The target was the nitrogenase iron-molybdenum cofactor biosynthesis protein NifX from Methanothermobacter.

Target sequence: MMVIHVIRIAVASDDGRYVNRHFADADAFIVFERIDNEIKFSEIRKLDGGKIEKHDDRWRRVLDLIDDCEIVICRRIGEKPLEEAKRRGVIVFESDDGIAAAILKSLTELNISCRV

Starting nanobody, numbered sequentially along the chain: QVQLQESGGGLVQAGGSLRLSCTTSGFTDNILALSWFRQAPGEEREFVGAIDFDSDTIDYADSVKGRFTISRDNAKNTFYLQMNSLKTEDTAVYYCARLDRLGVLGWRIVWGQGTQVTVSS

Modelled complex:
Amino acid sequence: MMVIHVIRIAVASDDGRYVNRHFADADAFIVFERIDNEIKFSEIRKLDGGKIEKHDDRWRRVLDLIDDCEIVICRRIGEKPLEEAKRRGVIVFESDDGIAAAILKSLTELNISCRV
Amino acid sequence: QVQLQESGGGLVQAGGSLRLSCTTSGFTDNILALSWFRQAPGEEREFVGAIDFDSDTIDYADSVKGRFTISRDNAKNTFYLQMNSLKTEDTAVYYCARLDRLGVLGWRIVWGQGTQVTVSS
Repeated sequence: MMVIHVIRIAVASDDGRYVNRHFADADAFIVFERIDNEIKFSEIRKLDGGKIEKHDDRWRRVLDLIDDCEIVICRRIGEKPLEEAKRRGVIVFESDDGIAAAILKSLTELNISCRV
Repeated sequence: QVQLQESGGGLVQAGGSLRLSCTTSGFTDNILALSWFRQAPGEEREFVGAIDFDSDTIDYADSVKGRFTISRDNAKNTFYLQMNSLKTEDTAVYYCARLDRLGVLGWRIVWGQGTQVTVSS
């Protein structure tokens, strides 16, 4: 019995075209789901709450927002959130490119064995 | 079916140059991105660079930036990787990959068969 493996990719973007938000500053993530060689838009997740939080508190809430995603793509990420993402098993890619190219770049870290 | 075919690989001495080509069944409005990857024996597949068709941006891996150049010829449905100042570390099978739009919210990745590049010292 083969289990369908769904890979969730969260992209920090406020325009739907570019990866243009830093991890801790992002207000929303576009979530995609990958199965084999197909990728589907799933949802847009938005961060609740005020804008006057401490930066340390905000990046923790961002990680919690996307805690079911294997891959996160953002423009930049600080050392502390990166270390916590690694501890949680989340792979982080930095990019300032278009979303499609950034998603292709992210495929290297999961090294899916099926190439078709 | 969309197909990709890489060509232009071969044996070259360090410091030399090669140009790889990736010919596809067509540059349609459905193409979102084209990318080059490479894989050395016993290693994981590595991103080399990509063109994003929606944003018109080109990205490169740090390991090849300044040495490799990505370009395309839409009339020939061909995607290129110009590799200069080659190092033995660049030895790998090189693959092109294409990301297509499938309907409103879906995307599909198509992989090529690969072309061998061997850089000798």

Every structure here was modelled, and every binding outcome was a prediction drawn from those models, not a measurement.

With the binder substitutions Ser55Ala and Leu99Gln, predicted engagement with the target faded sharply. In the parent (the best design so far), Ser55 in CDR2 had rested against target Tyr18, and Leu99 in CDR3 against target Ala100 and Leu104. The variant could not be placed reliably. A polar glutamine may have suited that nonpolar helix surface poorly, but its effect was not isolated.

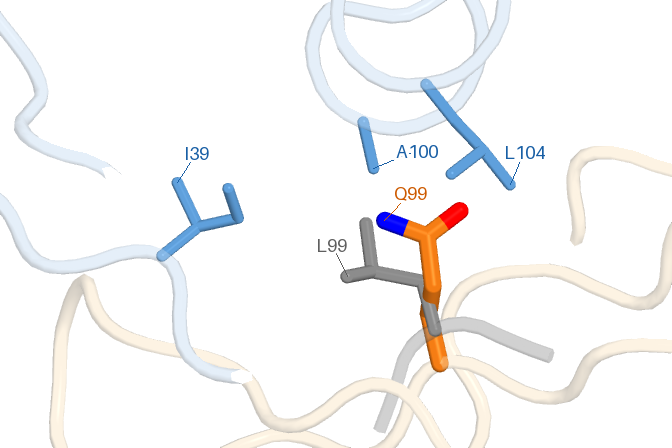
Leu99Gln, with the old side chain in gray, the new one in orange, and target Ile39, Ala100 and Leu104 in blue. The close-ups each come from a single predicted structure, whose polar contacts are dashed; a bond that most other predictions lack is treated as absent in the text.

Asp52Gly and Asp59Glu, both in CDR2, made the modelled binding far worse. Asp52 had packed against target Gly98 and Ala101, hydrogen bonding to the latter's backbone. Asp59 had formed a salt bridge with target Lys105 while lying near the like-charged target Asp97. No dependable complex emerged, and the loss of the Asp52 side chain was one plausible cause.

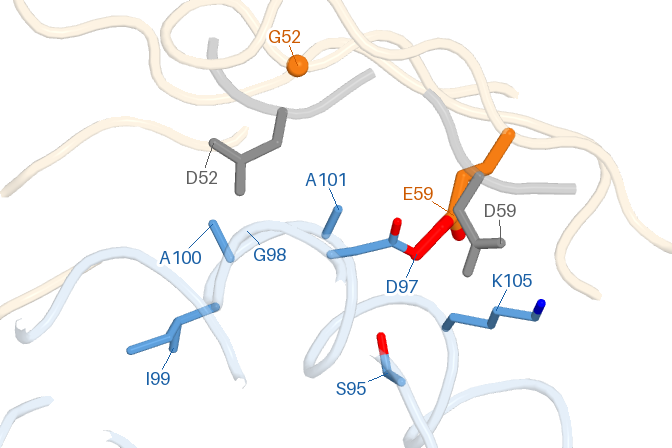
Asp52Gly and Asp59Glu beside target Asp97, Gly98, Ala101 and Lys105.

With Ser35Val and Asp52Tyr, the binder was expected to bind less tightly. Ser35 in CDR1 had touched target Leu104, and Asp52 had sat at the start of the same helix. Either larger side chain might have crowded that helix, although the variant's position was too uncertain to tell.

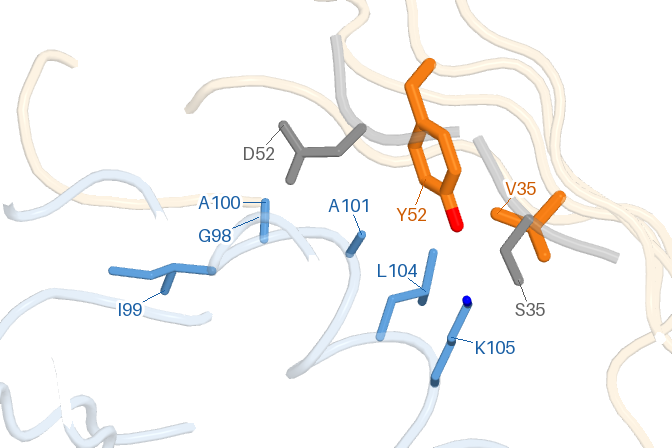
Ser35Val and Asp52Tyr near target Gly98, Ala101 and Leu104.

Swapped into the parent, Asp59His and Arg108Ser severely impaired predicted binding. Histidine could not replace the negative charge that Asp59 had offered target Lys105, while Arg108 in CDR3 had only grazed target Asn37 and Glu38. Without a trustworthy model of the complex, the cause stayed open.

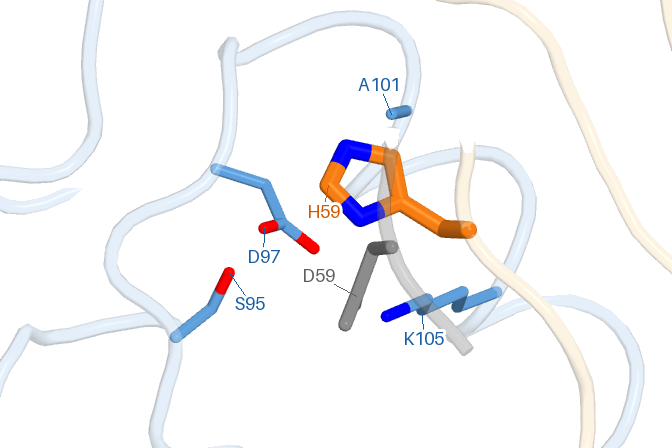
Asp59His with target Ser95, Asp97, Ala101 and Lys105.

Ser35Tyr and Ile109Leu made for a much worse binder in the prediction, with no convincing bound arrangement. Ile109 in CDR3 had made a backbone hydrogen bond to target Asn37 and nestled against target Asn37, Ile39 and Leu107. Leucine's different branching may have disturbed that fit, or tyrosine may have been too bulky beside target Leu104.

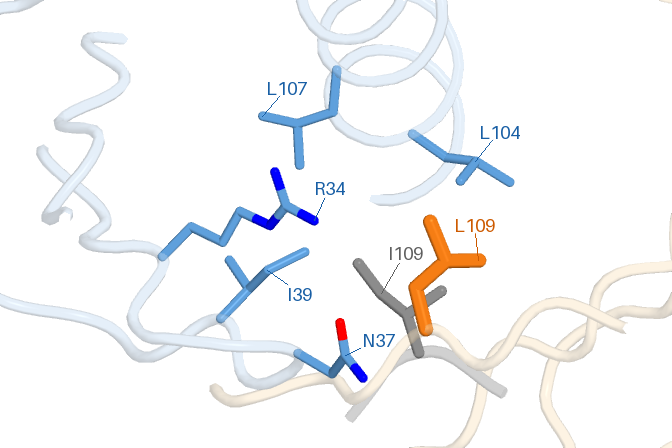
Ile109Leu among target Asn37, Ile39, Leu104 and Leu107.

The computed effect of Leu105Phe on binding was roughly neutral. This CDR3 residue kept its backbone hydrogen bond to target Phe41 but no longer packed against it. The main-chain pairing, which either amino acid can supply, apparently mattered more than the side chain. The parent was retained.

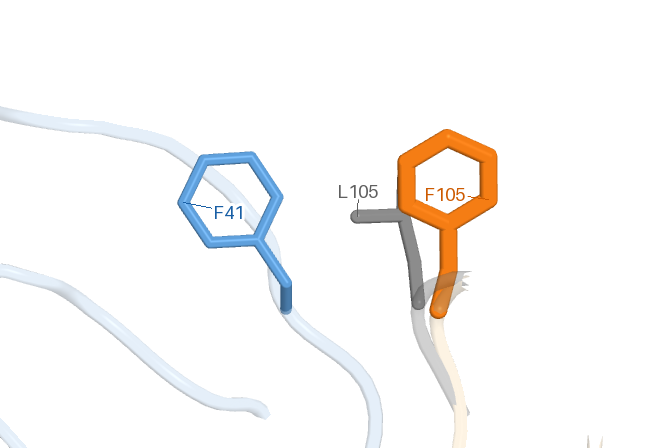
Leu105Phe next to target Phe41.

The Ser55Val variant's predicted engagement with the target intensified greatly. Serine had contacted only target Tyr18, whereas valine reached target Arg17 as well. Its branched, nonpolar side chain probably made a better partner for the aromatic ring and the arginine's hydrocarbon stem. Elsewhere, binder Ile109 gained contact with target Arg34 and binder Trp111 with target Thr108, although binder Asp59 lost its salt bridge. This variant became the parent.

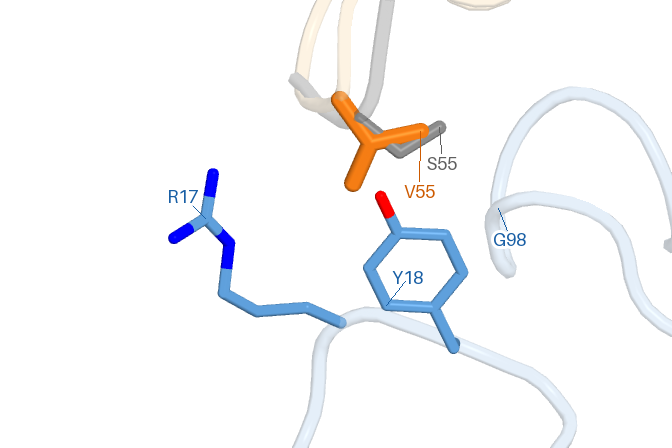
Ser55Val against target Arg17, Tyr18 and Gly98.

Asp54Tyr and Arg108Pro made the nanobody bind worse in the model. Asp54 in CDR2 had held target Arg17 through a salt bridge and a backbone hydrogen bond, and tyrosine offered only packing. Position 108 stayed peripheral, but neighbouring Trp107 lost contact with target Ala100 and Ile103. The missing charge or a proline-induced shift in CDR3 could have been responsible.

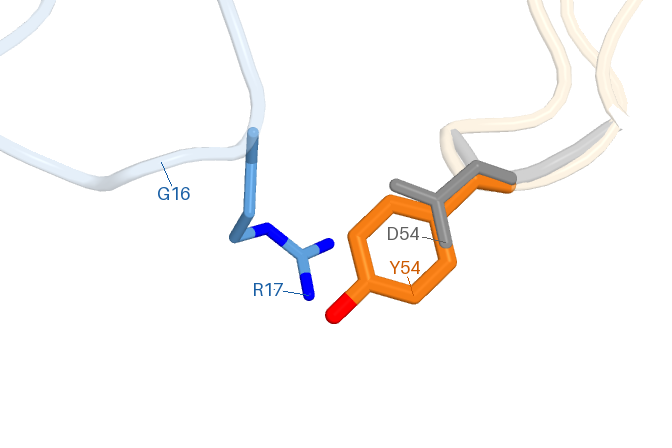
Asp54Tyr beside target Gly16 and Arg17.

With Ser35Thr and Leu99Phe, the binder was expected to bind far less tightly. Threonine kept the contact with target Leu104, and phenylalanine extended beyond target Ala100 to Ile39, Ile103 and Leu104. However, binder Asp54 lost its salt bridge to target Arg17, and binder Thr57 its hydrogen bond to target Asp97. Extra bulk against the helix may have displaced CDR2, a reminder that added contacts can carry a cost elsewhere.

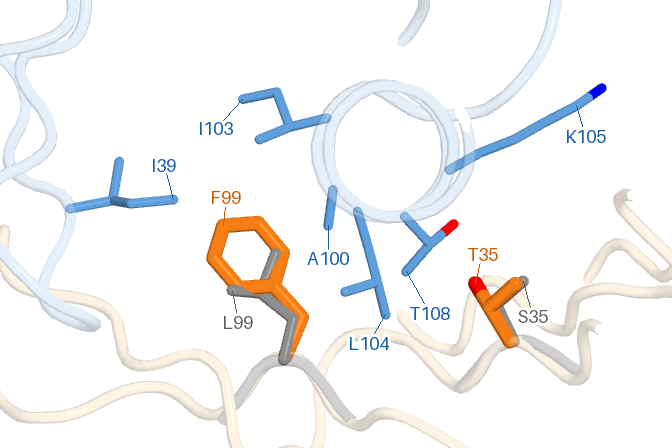
Ser35Thr and Leu99Phe facing target Ile39, Ala100, Ile103 and Leu104.

Introduced alone, Ala33Val impaired predicted binding. This CDR1 residue kept its contacts with target Ala100 and Ala101 and added Leu104. In the binder's framework, Phe37 also reached target Leu104 and Glu44 hydrogen bonded to target Asn111, but binder Ser35 and Asp52 lost their packing on target Leu104 and Gly98, respectively. These mixed changes did not clearly explain the decline.

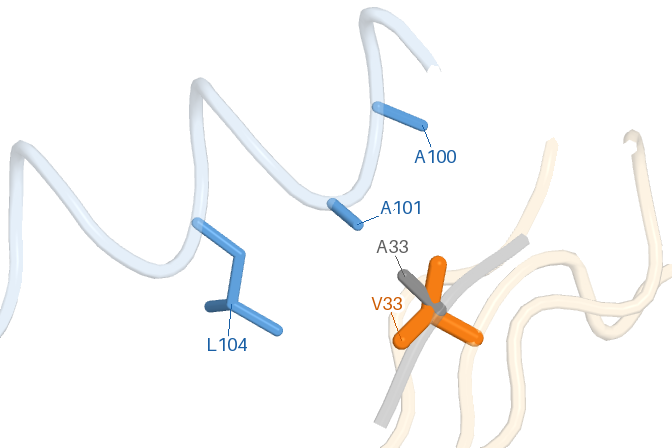
Ala33Val against target Ala100, Ala101 and Leu104.

Leu99Ile and Trp107Asn made for a far poorer predicted binder, which found no reliable position on the target. Leu99 had touched target Ala100. Trp107 had spanned target Phe32 and Ile39 on the strands and Ala100 and Ile103 on the helix, its backbone pairing with that of Ile39. Small, polar asparagine probably could not fill this hydrophobic site, though the isoleucine may also have contributed.

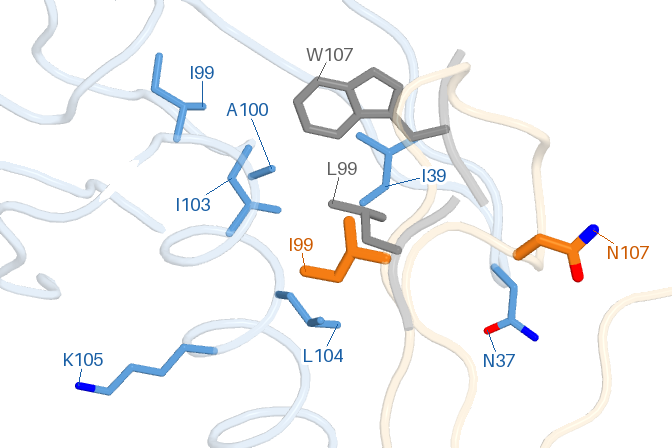
Leu99Ile and Trp107Asn laid onto the parent's pose, near target Ile39, Ala100, Ile103 and Leu104.

The combined effect of Leu105Phe and Gly106His on computed binding was negligible. Both CDR3 positions had only brushed the target in this parent. Phe105 now packed against target Phe41 and paired with its backbone, while His106 hydrogen bonded to target Glu38 and leaned on target Lys40. Binder Leu102 and Trp107 lost contact with target Glu38 and Ala100, respectively, perhaps cancelling the gains. The parent was unchanged.

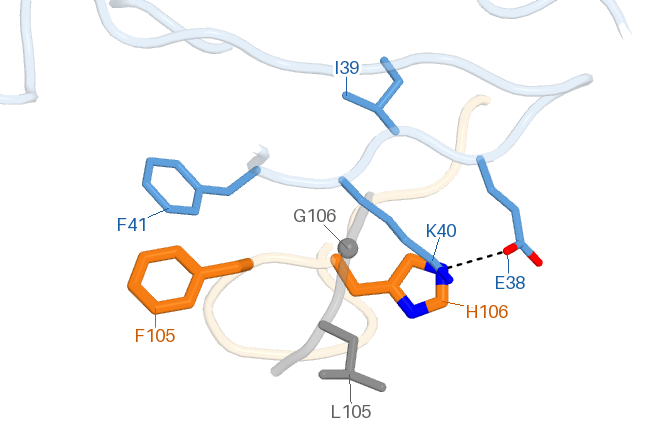
Leu105Phe and Gly106His along target Glu38, Ile39, Lys40 and Phe41.

With Leu34Phe and Leu102Tyr, predicted engagement remained about steady. Position 34 in CDR1 scarcely reached target Leu104 with either side chain, and tyrosine at 102 lay against target Glu38 as leucine had. The rings found no new partners, and binder Trp111 lost its contacts with target Asn37 and Thr108. Neither substitution was carried forward.

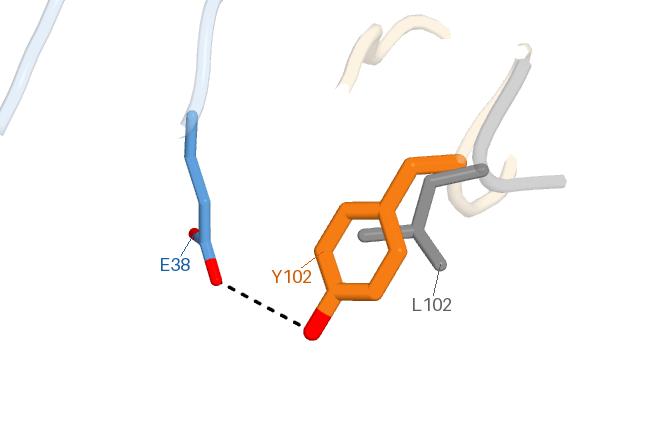
Leu102Tyr beside target Glu38.

Ala33Val and Gly106His together made the modelled binding better. Val33 traded target Ala100 for Leu104 while keeping Ala101, and His106 again hydrogen bonded to target Glu38 and packed against Lys40. Binder Asp59 regained its salt bridge to target Lys105, and binder Leu105 reached target Phe32. Because Ala33Val alone had been unfavorable, histidine evidently helped in this setting, although it had brought no net gain alongside Leu105Phe. The double variant became the parent.

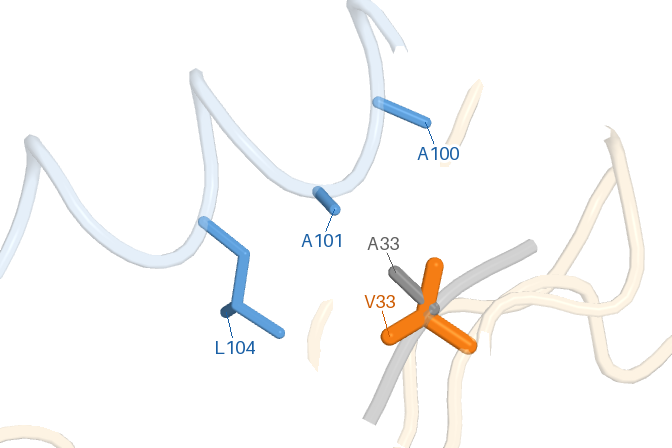
Ala33Val with target Ala100, Ala101 and Leu104.

With Val33Ile and Leu99Tyr, the binder was expected to hold the target less tightly. Ile33 added contact with target Ala100, and Tyr99 added target Ile39 and Leu104. The contacts themselves showed no defect, but as in the variant carrying Leu99Phe, larger side chains may have overfilled the space along the helix.

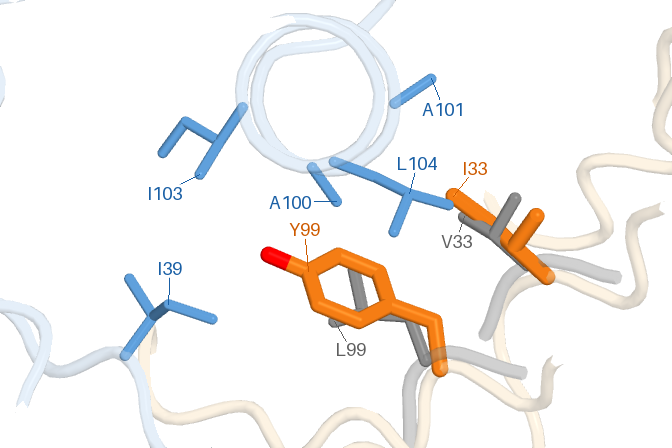
Val33Ile and Leu99Tyr facing target Ile39, Ala100, Ala101 and Leu104.

Placed in the parent, Trp107Arg and Ile109Gly greatly weakened predicted binding and left no credible complex. Trp107 had contacted target Phe32, Ile39, Ile99, Ala100 and Ile103, and Ile109 had covered target Ile39 and Leu104. Putting a charge into this nonpolar patch while deleting a nearby hydrophobic side chain probably removed the anchor for CDR3.

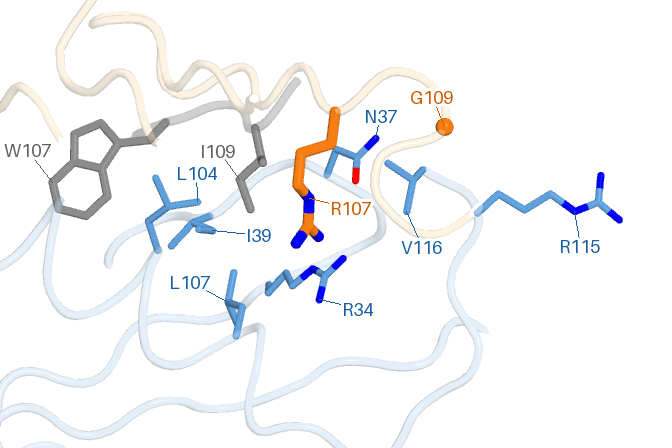
Trp107Arg and Ile109Gly laid onto the parent's pose, near target Asn37, Ile39, Leu104 and Leu107.

Leu32Val and Val55Phe made for a better binder in the prediction. Phe55 packed against target Arg17, Tyr18 and Gly98, whereas valine in this parent had reached only the last two. In CDR1, the shorter Val32 largely withdrew from target Ala100. A broader nonpolar surface at 55 would fit the earlier Ser55Val result, although the two substitutions were not separated. Both passed into the new parent.

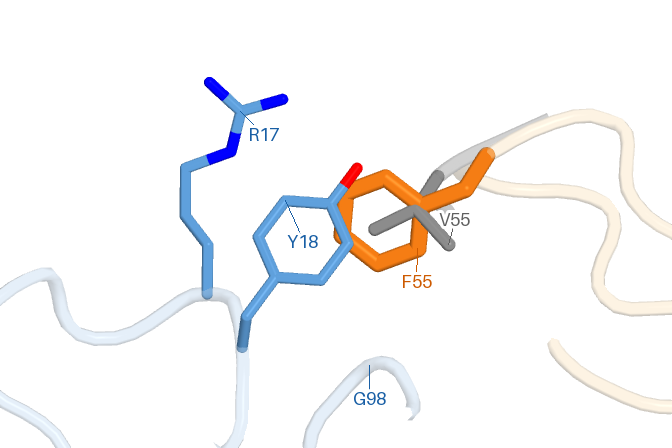
Val55Phe against target Arg17, Tyr18 and Gly98.

The predicted effect of Ser35Ala and Arg108Asn on binding was close to nil, so the parent stood. Position 35 stayed at the fringe of target Leu104. Asn108 gave up the arginine's salt bridge to target Glu38, while binder His106 gained packing against that glutamate, suggesting that the bridge was dispensable or compensated for.

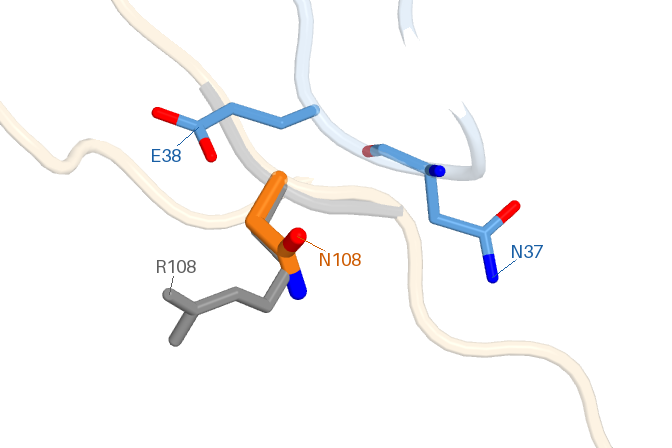
Arg108Asn near target Asn37 and Glu38.

The best design overall carried Leu32Val, Ala33Val, Ser55Phe and Gly106His relative to the start. It had a confidently modelled interface and was predicted to bind far better than the starting nanobody.

Final sequence: QVQLQESGGGLVQAGGSLRLSCTTSGFTDNIVVLSWFRQAPGEEREFVGAIDFDFDTIDYADSVKGRFTISRDNAKNTFYLQMNSLKTEDTAVYYCARLDRLGVLHWRIVWGQGTQVTVSS

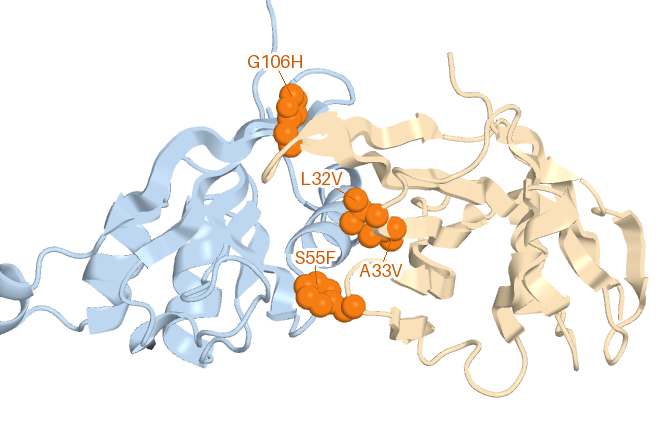
The whole final complex, with the target in pale blue, the binder in pale orange, and the side chains that differ from the start as orange spheres.

Taken together, the predictions favored a binder whose CDR3 backbone at 105, 107 and 109 paired with target Phe41, Ile39 and Asn37, with Trp107 and Ile109 covering the hydrophobic surface between strands and helix. Position 105 accepted leucine or phenylalanine. The clearest gain came from a nonpolar side chain at binder position 55, against target Arg17 and Tyr18. Binder Val33 on the target helix was favored when accompanied by His106, which hydrogen bonded to target Glu38.

The predictions also favored keeping the binder's Leu99, a small residue at 35, and the CDR2 aspartates at 52, 54 and 59, although that evidence came from paired substitutions. They argued against aromatic bulk at 35 or 99, and against replacing the hydrophobic residues at 99, 107 and 109 with polar, charged or very small ones.